Student: This site on an HTH merR-type domain-containing protein sets an aromatic ring among basic side chains and polar backbone groups. How does a minibinder satisfy both greasy and charged chemistry on one small surface?

The target sequence is: MSFTIKEASEKVGLSAHTIRFYEKQGLLPLLERDGTGYRTFTTHDIEWLDFISCLRKTDIPLTELKKIMDLTLEGNHTIEARKEILLNHKEVMLEKQRELDRAFQKIEKKVRYFNHLKESTVNHTEPNLIFSCDSDEEI

The starting binder, 66 residues long, is: SLEDAMLEAFLNNLDLLADFLQNFGDMPPDVRRFLRGGNDEESDDEFMSRLLDRFFEREAARRAAQ

Predicted complex (target, then binder):
């Protein structure tokens, strides 16, 4: 099964210009052309483009993706090196997830405080909002 | 020019160019028109194709000068 660049673009959510750029940068070195010179994408090309698209959304540098492709072309002896690149990026993503979790906890704590403030205002108890600090213990 | 400044930035940061190529179509129409230099005769697709071709020309020239 082969696809045009337009079909590939639609399937992976990348603009055709982005796909052309990736090819020129060596991320699609095995991409073939038909007898009239148009790019033809296999299901494997689509899967690789989808992988690139997903990881770019988490800010993996193009140089890291190029390293993975270059290592792949070198042969199976490079599998551990490819895994290391991906695992290093996984750790970057996990740290971002931890930061997001911390932000969720701060929001929940603040909402609980505002709920307490709303109850205190109904009862004319006045917490001191002006002197709130960034400490989790106070907010 | 604006276009020349963009191309220089892209030559120094390929991730920036990748993001630009992917996201240009989602920018507000007035921003896209501004980036085209106010050229109403050039479609977004034509502009992007021309910009990318100019990038490749500059990239090739930079390699030849090394």
């Amino acid at each position: 099964m082969s696809f045009t660049i337009k079909e590939a673009s639609e399937k992976v959510g990348l603009s055709a210009h982005t796909i052309r750029f990736y090819e020129k940068q060596g991320l699609l070195p095995l991409l073939e052309r038909d007898g009239t010179g148009y790019r033809t994408f296999t299901t494997h090309d689509i899967e690789w483009l989808d992988f690139i698209s997903c990881l770019r959304k988490t800010d993996i540098p193009l140089t890291e993706l190029k390293k993975i492709m270059d290592l792949t072309l070198e042969g199976n002896h490079t599998i551990e090196a490819r895994k290391e690149i991906l695992l290093n990026h996984k750790e970057v993503m996990l740290e971002k997830q931890r930061e997001l979790d911390r932000a969720f906890q701060k929001i929940e704590k603040k909402v609980r405080y505002f709920n307490h403030l709303k109850e205190s205002t109904v009862n004319h108890t006045e917490p001191n909002l002006i002197f709130s600090c960034d400490s989790d213990e106070e907010i | 020019s604006l276009e020349d400044a963009m191309l220089e930035a892209f030559l120094n940061n390929l991730d920036l160019l990748a993001d630009f190529l992917q996201n240009f179509g989602d920018m507000p129409p007035d921003v896209r028109r501004f980036l085209r230099g106010g050229n109403d005769e050039e479609s977004d697709d034509e502009f992007m194709s021309r910009l990318l071709d100019r990038f490749f020309e500059r990239e090739a020239a930079r390699r030849a000068a090394q």

Tutor: It uses its second and fourth helices. Hydrophobic side chains gather around target F21, acidic ones pair with target R20 and R56, and hydrogen bonds reach the target's loops. All the structures and mutation effects here are computed predictions, not measurements.

Student: Each mutation goes into the binder's running best, beginning with that starting design. Binder S49 only grazes target H17 and R20. What does S49→E do to binding?

Tutor: Nothing notable; predicted binding holds steady. The glutamate forms a salt bridge with target R20, while binder D45 loses its hydrogen bond to target H17. The gain and loss may offset each other. The starting design remains the running best.

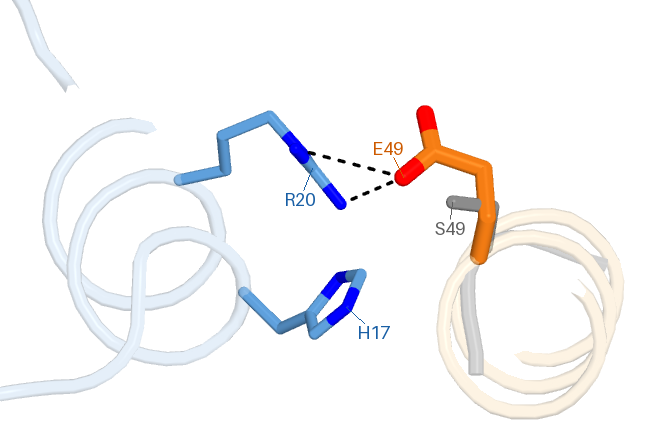
S49→E beside target H17 and R20, with the old side chain gray, the new one orange and target residues blue. The close-ups each come from a single predicted structure, whose polar contacts are dashed; only those that persist from model to model count as bonds in the text.

Student: Binder L14 rests against target F21. L14→S: keep or toss, binding-wise?

Tutor: Toss; modelled binding worsens. Serine makes only glancing contact with target F21, Q25 and L62. A small polar side chain probably cannot cover the ring as leucine's branched hydrocarbon does.

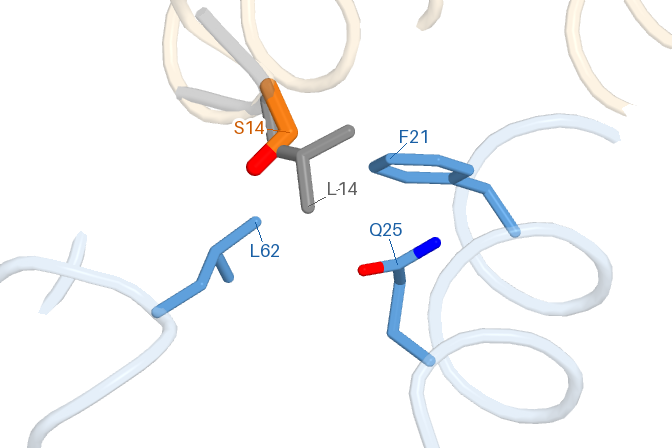
L14→S with target F21, Q25 and L62.

Student: Binder L21 nestles against target H17, T18 and F21, and its backbone hydrogen-bonds to target S15. Does L21→K weaken the interaction?

Tutor: Yes, the predicted interaction weakens greatly, so leucine stays. The variant has no reliable placement on the target, which leaves its contacts unknown. Plausibly, burying a positive charge on this already basic surface is too costly.

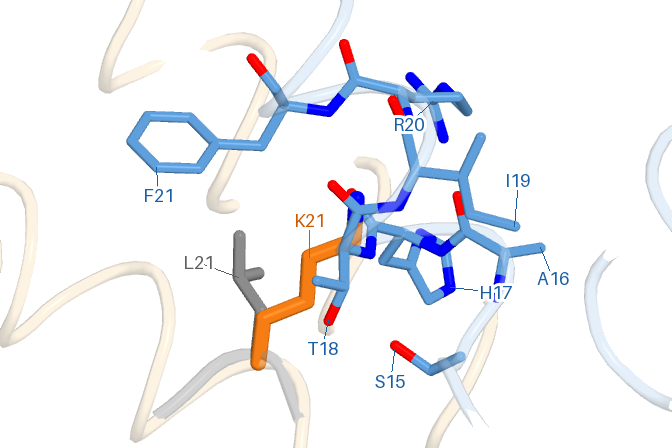
L21→K laid onto the earlier design's pose, with target residues including S15, H17, T18 and F21.

Student: Binder A18 also lies against target F21. What does A18→V do to binding?

Tutor: It sharply weakens predicted binding, and alanine is retained. No trustworthy bound arrangement emerges, so the reason is an inference: valine branches right beside the backbone and may not fit where the helix approaches the target closely.

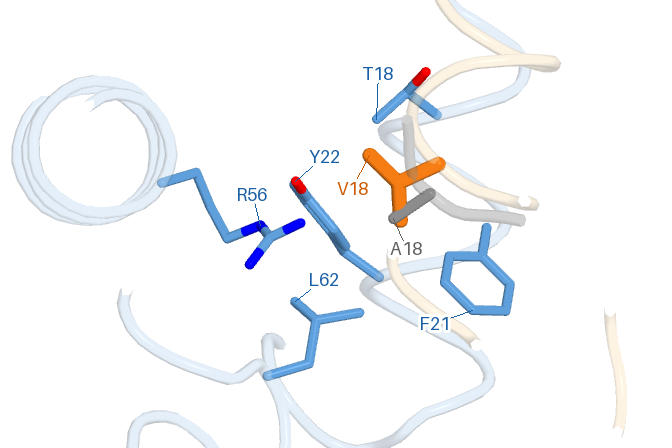
A18→V among target T18, F21, Y22, R56 and L62.

Student: Back to binder S49 and its faint contact with target H17 and R20. S49→D: keep or toss?

Tutor: Keep; computed binding improves, and this becomes the running best. Aspartate makes a salt bridge with target R20 and a hydrogen bond with target H17. Binder D45 loses its bond to that histidine, as it does with glutamate at 49, but the shorter aspartate seems placed to replace it while also pairing with the arginine.

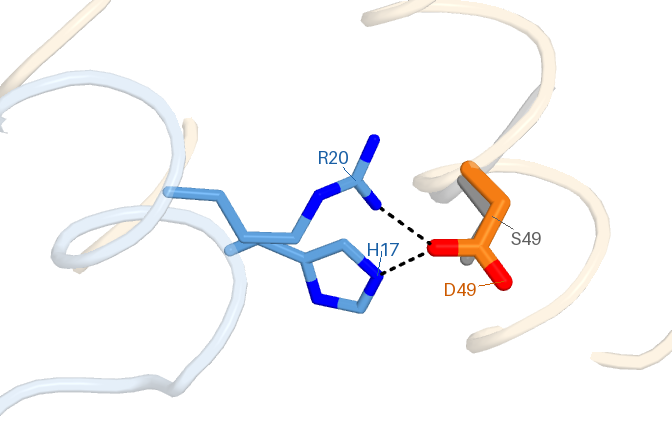
S49→D beside target H17 and R20.

Student: Binder R58 has no lasting contact with the target. Does R58→A weaken the interaction?

Tutor: No, the modelled interaction is essentially unaffected. Alanine makes no consistent contact either, which suggests that this position lies outside the interface. The running best keeps its arginine.

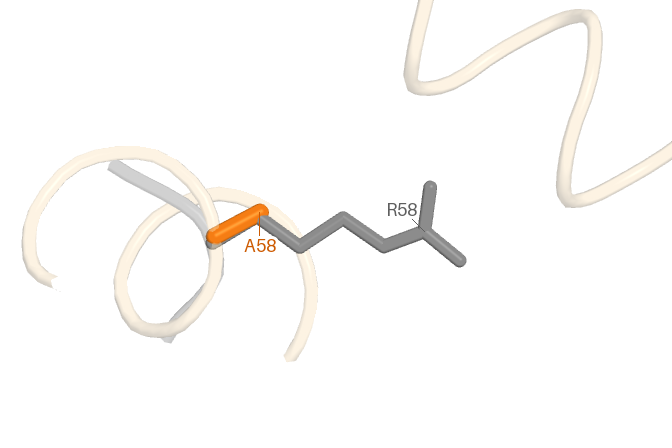
R58→A, with no target residue close enough to be drawn.

Student: Binder L21 still sits against target H17, T18 and F21. What does L21→F do to binding?

Tutor: Predicted binding falls steeply, so the mutation is dropped. Phenylalanine keeps the backbone bond to target S15 and the packing against H17, but no longer packs against target T18 or F21. Binder Q22 also loses its backbone hydrogen bond to target T18. Being hydrophobic is apparently insufficient here, since a broad, rigid ring cannot copy leucine's shape.

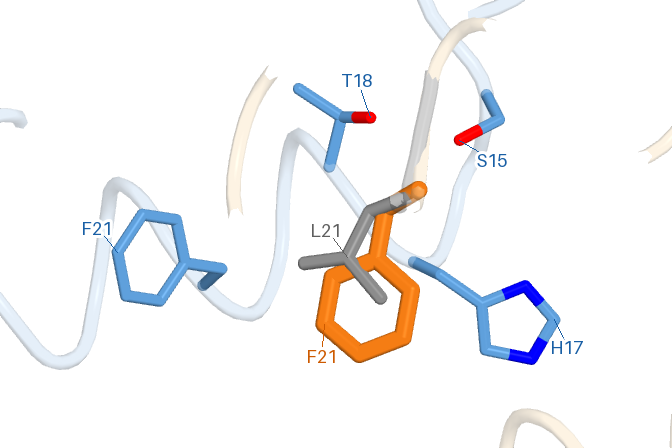
L21→F with target S15, H17, T18 and F21.

Student: In the running best, binder E59 hydrogen-bonds to target Q25. Is E59→Q one to keep or toss?

Tutor: Keep; binding is predicted to improve, and the running best now carries D49 and Q59. Glutamine also hydrogen-bonds to target Q25, so the contacts alone do not explain the gain. A neutral amide can both donate and accept hydrogen bonds, and may be easier than a carboxylate to draw out of water.

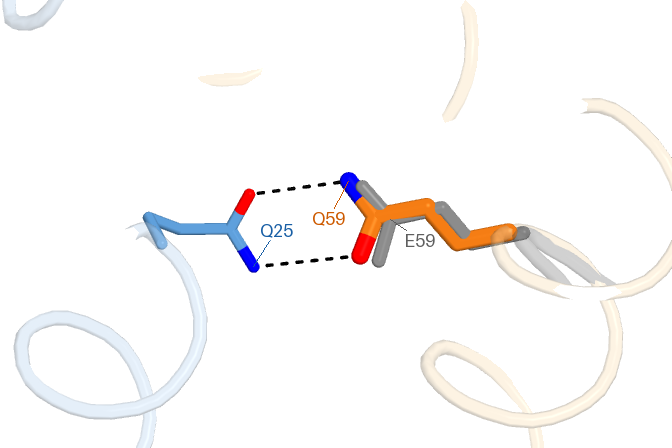
E59→Q beside target Q25.

Student: Binder L52 lies across target H17, R20 and F21. Does L52→M weaken the interaction?

Tutor: Yes, it weakens the computed interaction, and leucine stays. Methionine still meets target H17 and F21 but loses R20. Binder L21 also comes away from target T18, and binder Q59 loses its bond to target Q25. Branched leucine may seat the helices better than the more flexible methionine.

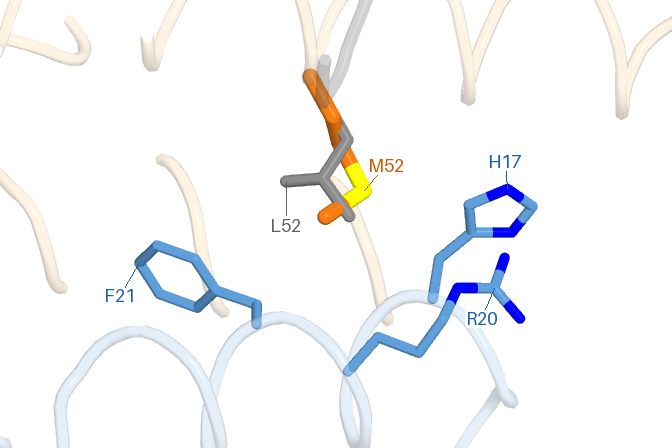
L52→M with target H17, R20 and F21.

Student: Binder L17 is another residue touching target F21. What does L17→F do to binding?

Tutor: It strengthens predicted binding, so F17 joins D49 and Q59 in the running best. The partner is still target F21. The likely benefit is better packing with that same partner, as one aromatic ring can offer another a broad face or a favorable edge.

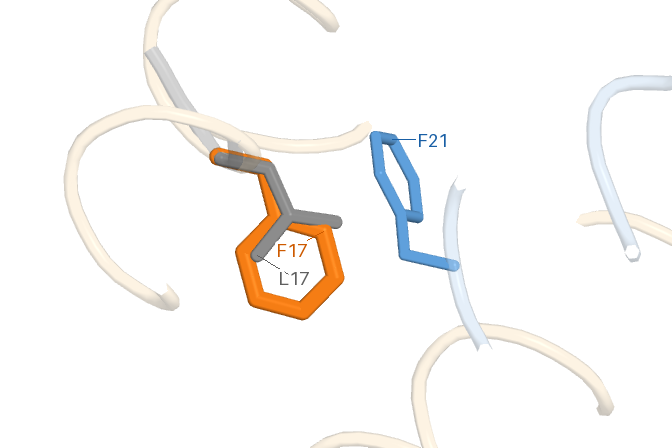
L17→F beside target F21.

Student: Binder D49 has its hydrogen bond to target H17 and salt bridge to target R20. D49→E: keep or toss?

Tutor: Toss; modelled binding worsens. Here glutamate only brushes those residues. The charge is unchanged, so the extra methylene probably carries it out of position. That fits the earlier glutamate variant, which reaches the arginine but makes no hydrogen bond to the histidine.

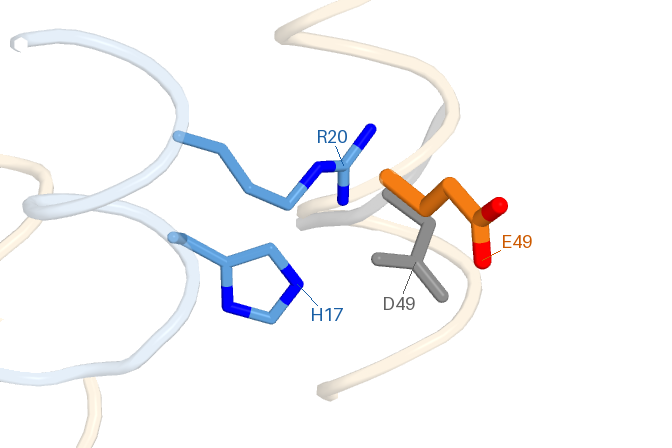
D49→E beside target H17 and R20.

Student: Binder M48 leans on target H17. Does M48→S weaken the interaction?

Tutor: Yes, the interaction is predicted to weaken, so methionine remains. Serine still contacts target H17, and binder D45 now packs there too, but binder L21 loses its packing with target T18. Methionine's bulk may support the neighboring hydrophobic side chains in a way serine cannot.

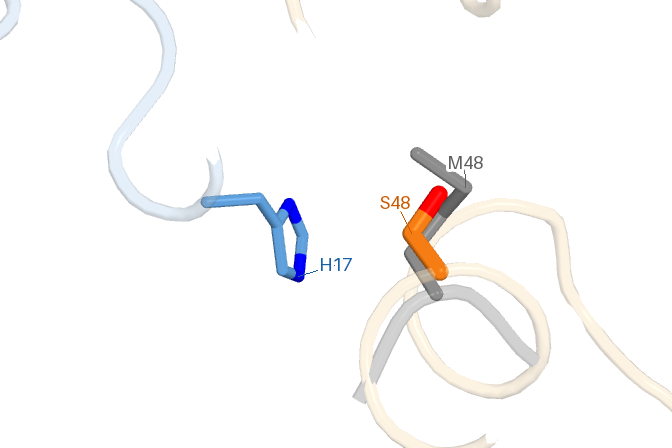
M48→S beside target H17.

Student: Binder Q22 hydrogen-bonds to the backbone of target G13 and S15, rests against target L14, and bonds to target T18 through both backbone and side chain. What does Q22→K do to binding?

Tutor: It weakens computed binding and is not carried forward. Lysine merely skims target T18 and K57, while binder L21 loses its backbone bond to target S15 and its packing with target H17. Lysine's side chain can only donate hydrogen bonds, so it probably cannot replace an amide fitted to this loop.

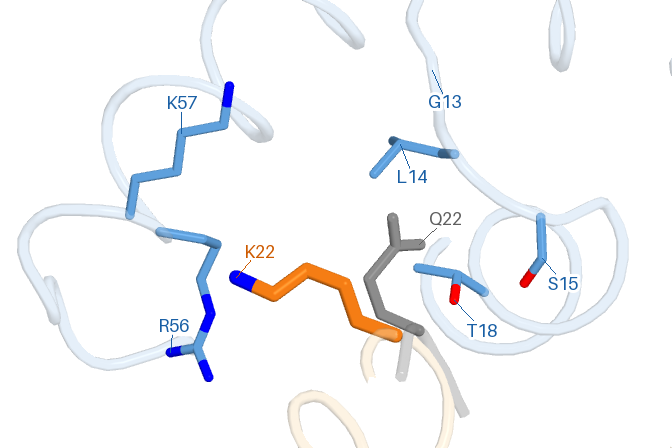
Q22→K among target G13, L14, S15, T18, R56 and K57.

Student: Binder D53, in the fourth helix, forms a salt bridge with target R20. D53→P: keep or toss?

Tutor: Toss; predicted binding is far worse. Proline makes no stable target contact, and the second helix's contacts shift too. Binder A18 trades target F21 for L62, binder L14 picks up target Q25 and L62, and binder L21 loses its bond to target S15 and packing with H17. Proline lacks the backbone NH that a helix needs, so distortion may add to the cost of the missing charge.

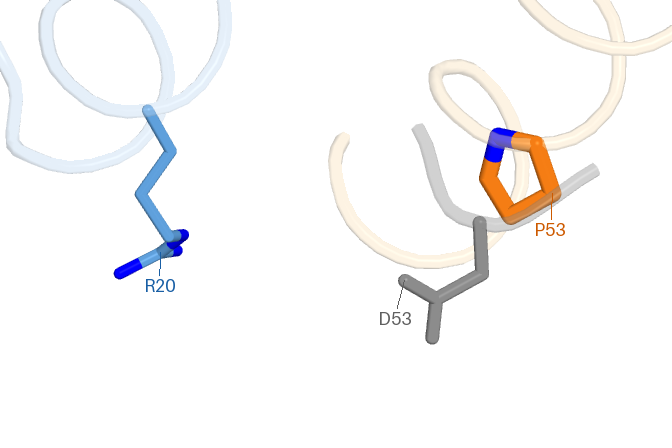
D53→P beside target R20.

Student: Take binder L21 again, tucked against target H17, T18 and F21. Does L21→H weaken the interaction?

Tutor: Yes, the modelled interaction is much weaker, and the running best is unchanged. Histidine hydrogen-bonds to target H17 and packs with H17 and T18, but loses target F21 and the backbone bond to target S15. Binder D19 also ends up near the like charge of target D59. The new polar bond seems a poor exchange for leucine's hydrophobic fit.

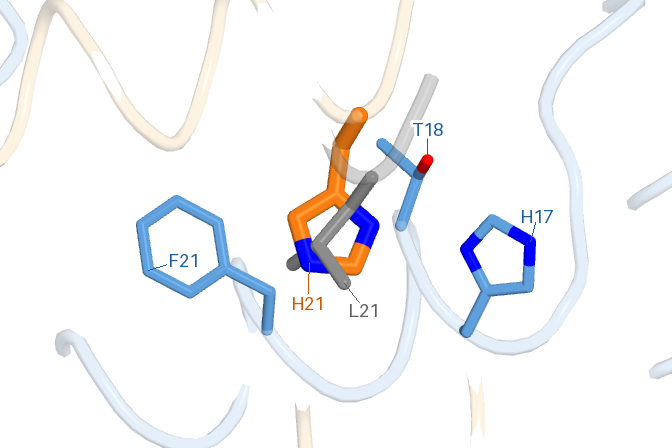
L21→H with target H17, T18 and F21.

Student: Starting from that same leucine and its contacts, what does L21→Y do to binding?

Tutor: It weakens predicted binding severely, so leucine stays. The variant's placement is too uncertain to read contacts from. Taken with lysine, phenylalanine and histidine, it suggests that this spot needs a compact aliphatic side chain.

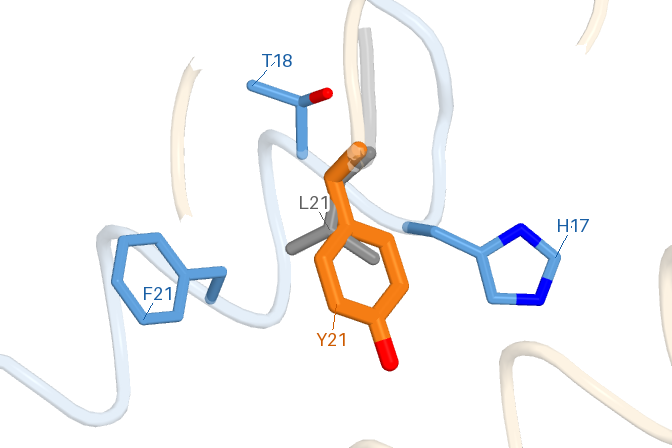
L21→Y with target H17, T18 and F21.

Student: Binder R63 only just reaches target Q25. R63→N: keep or toss?

Tutor: Either; computed binding is about the same, and the running best retains arginine. Asparagine has no persistent target contact, so the arginine's light touch probably contributes little.

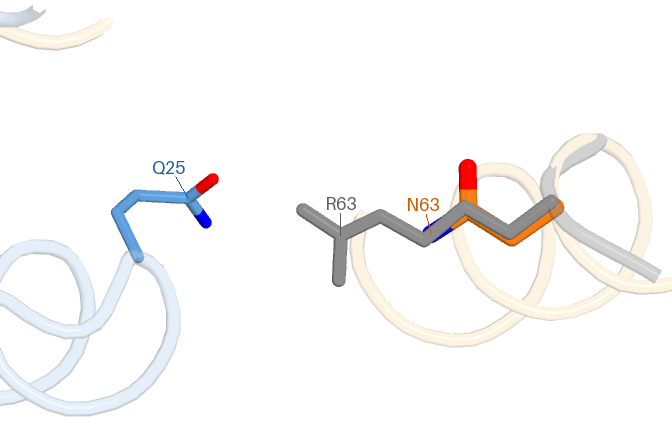
R63→N with target Q25.

Student: Binder D15 engages target R56 through a salt bridge, packing and a backbone hydrogen bond, and it also bonds to the backbone of target L62. Does D15→Q weaken the interaction?

Tutor: Yes, the predicted loss is large, and aspartate stays. Glutamine keeps the bond to the backbone of target L62 and packs against target P61 and L62, but the hold on target R56 is gone. A short, charged side chain seems necessary to engage the arginine and the loop together.

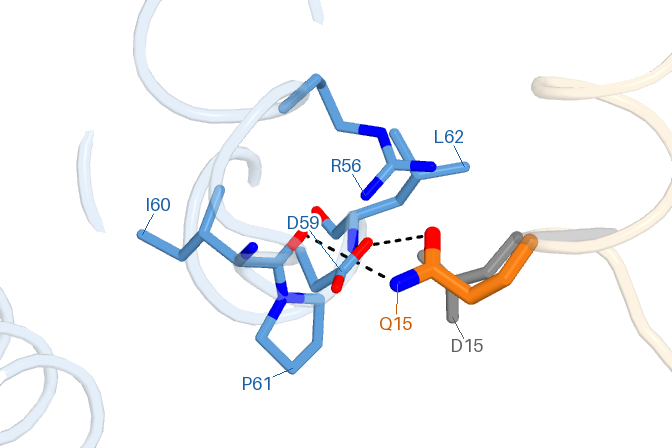
D15→Q among target R56, D59, I60, P61 and L62.

Student: With binder D15 still linking target R56 and L62, what does D15→P do to binding?

Tutor: It greatly weakens modelled binding and is discarded. Proline scarcely contacts target R56 or L62, and binder L52 loses its packing with target F21. As with glutamine, losing the carboxylate is a likely cause, and proline may also strain the helix.

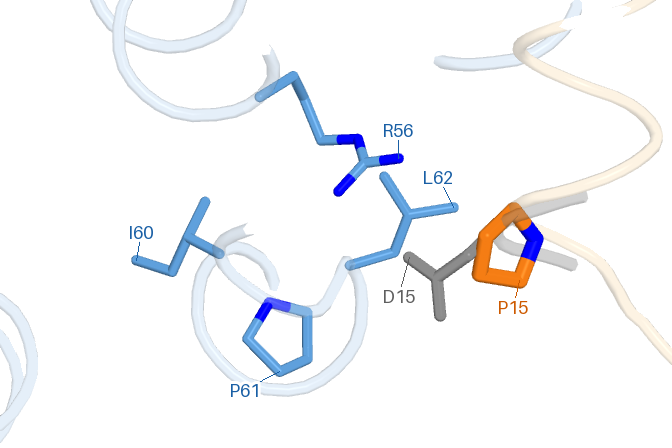
D15→P with target R56, I60, P61 and L62.

Student: Which design comes out best overall?

Tutor: The one carrying S49→D, E59→Q and L17→F. It is predicted to bind far better than the starting design, and its interface is modelled with confidence.

Its sequence is: SLEDAMLEAFLNNLDLFADFLQNFGDMPPDVRRFLRGGNDEESDDEFMDRLLDRFFERQAARRAAQ

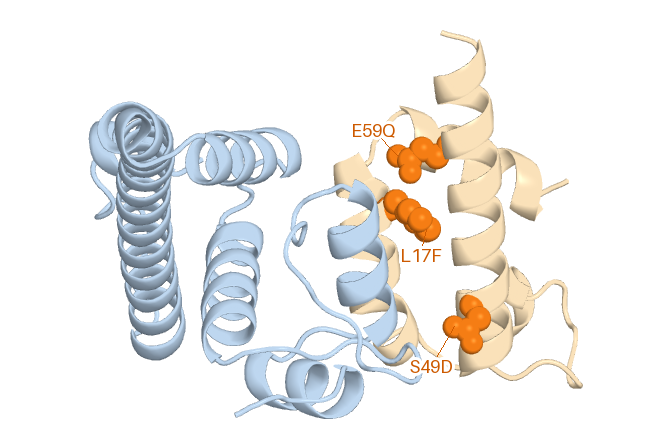
The whole final complex, with the target pale blue, the binder pale orange and the side chains that differ from the start as orange spheres.

Student: So what does this target want from a binder?

Tutor: The predictions favor a closely fitted hydrophobic cluster around target F21 and H17. On the binder, that means leucine at 14, 21 and 52, a small alanine at 18, an aromatic ring at 17 and methionine at 48. Binder F55 and F56 complete the cluster, though no variant tests them.

Around it, they favor polar groups of the appropriate length and charge. Binder D15 pairs with target R56, as does the untested D19. Binder D49 spans target H17 and R20, and binder D53 also pairs with that arginine, although a proline substitution cannot separate its charge from its role in the helix. Neutral amides suit binder position 22, against the target's loop backbone, and position 59, opposite target Q25. Binder positions 58 and 63 appear to matter little.

The predictions argue against rings or lysine at binder position 21, valine at 18, serine at 14 or 48, methionine at 52, lysine at 22, a longer acid at 49, losing the acid at 15, and proline in either contacting helix.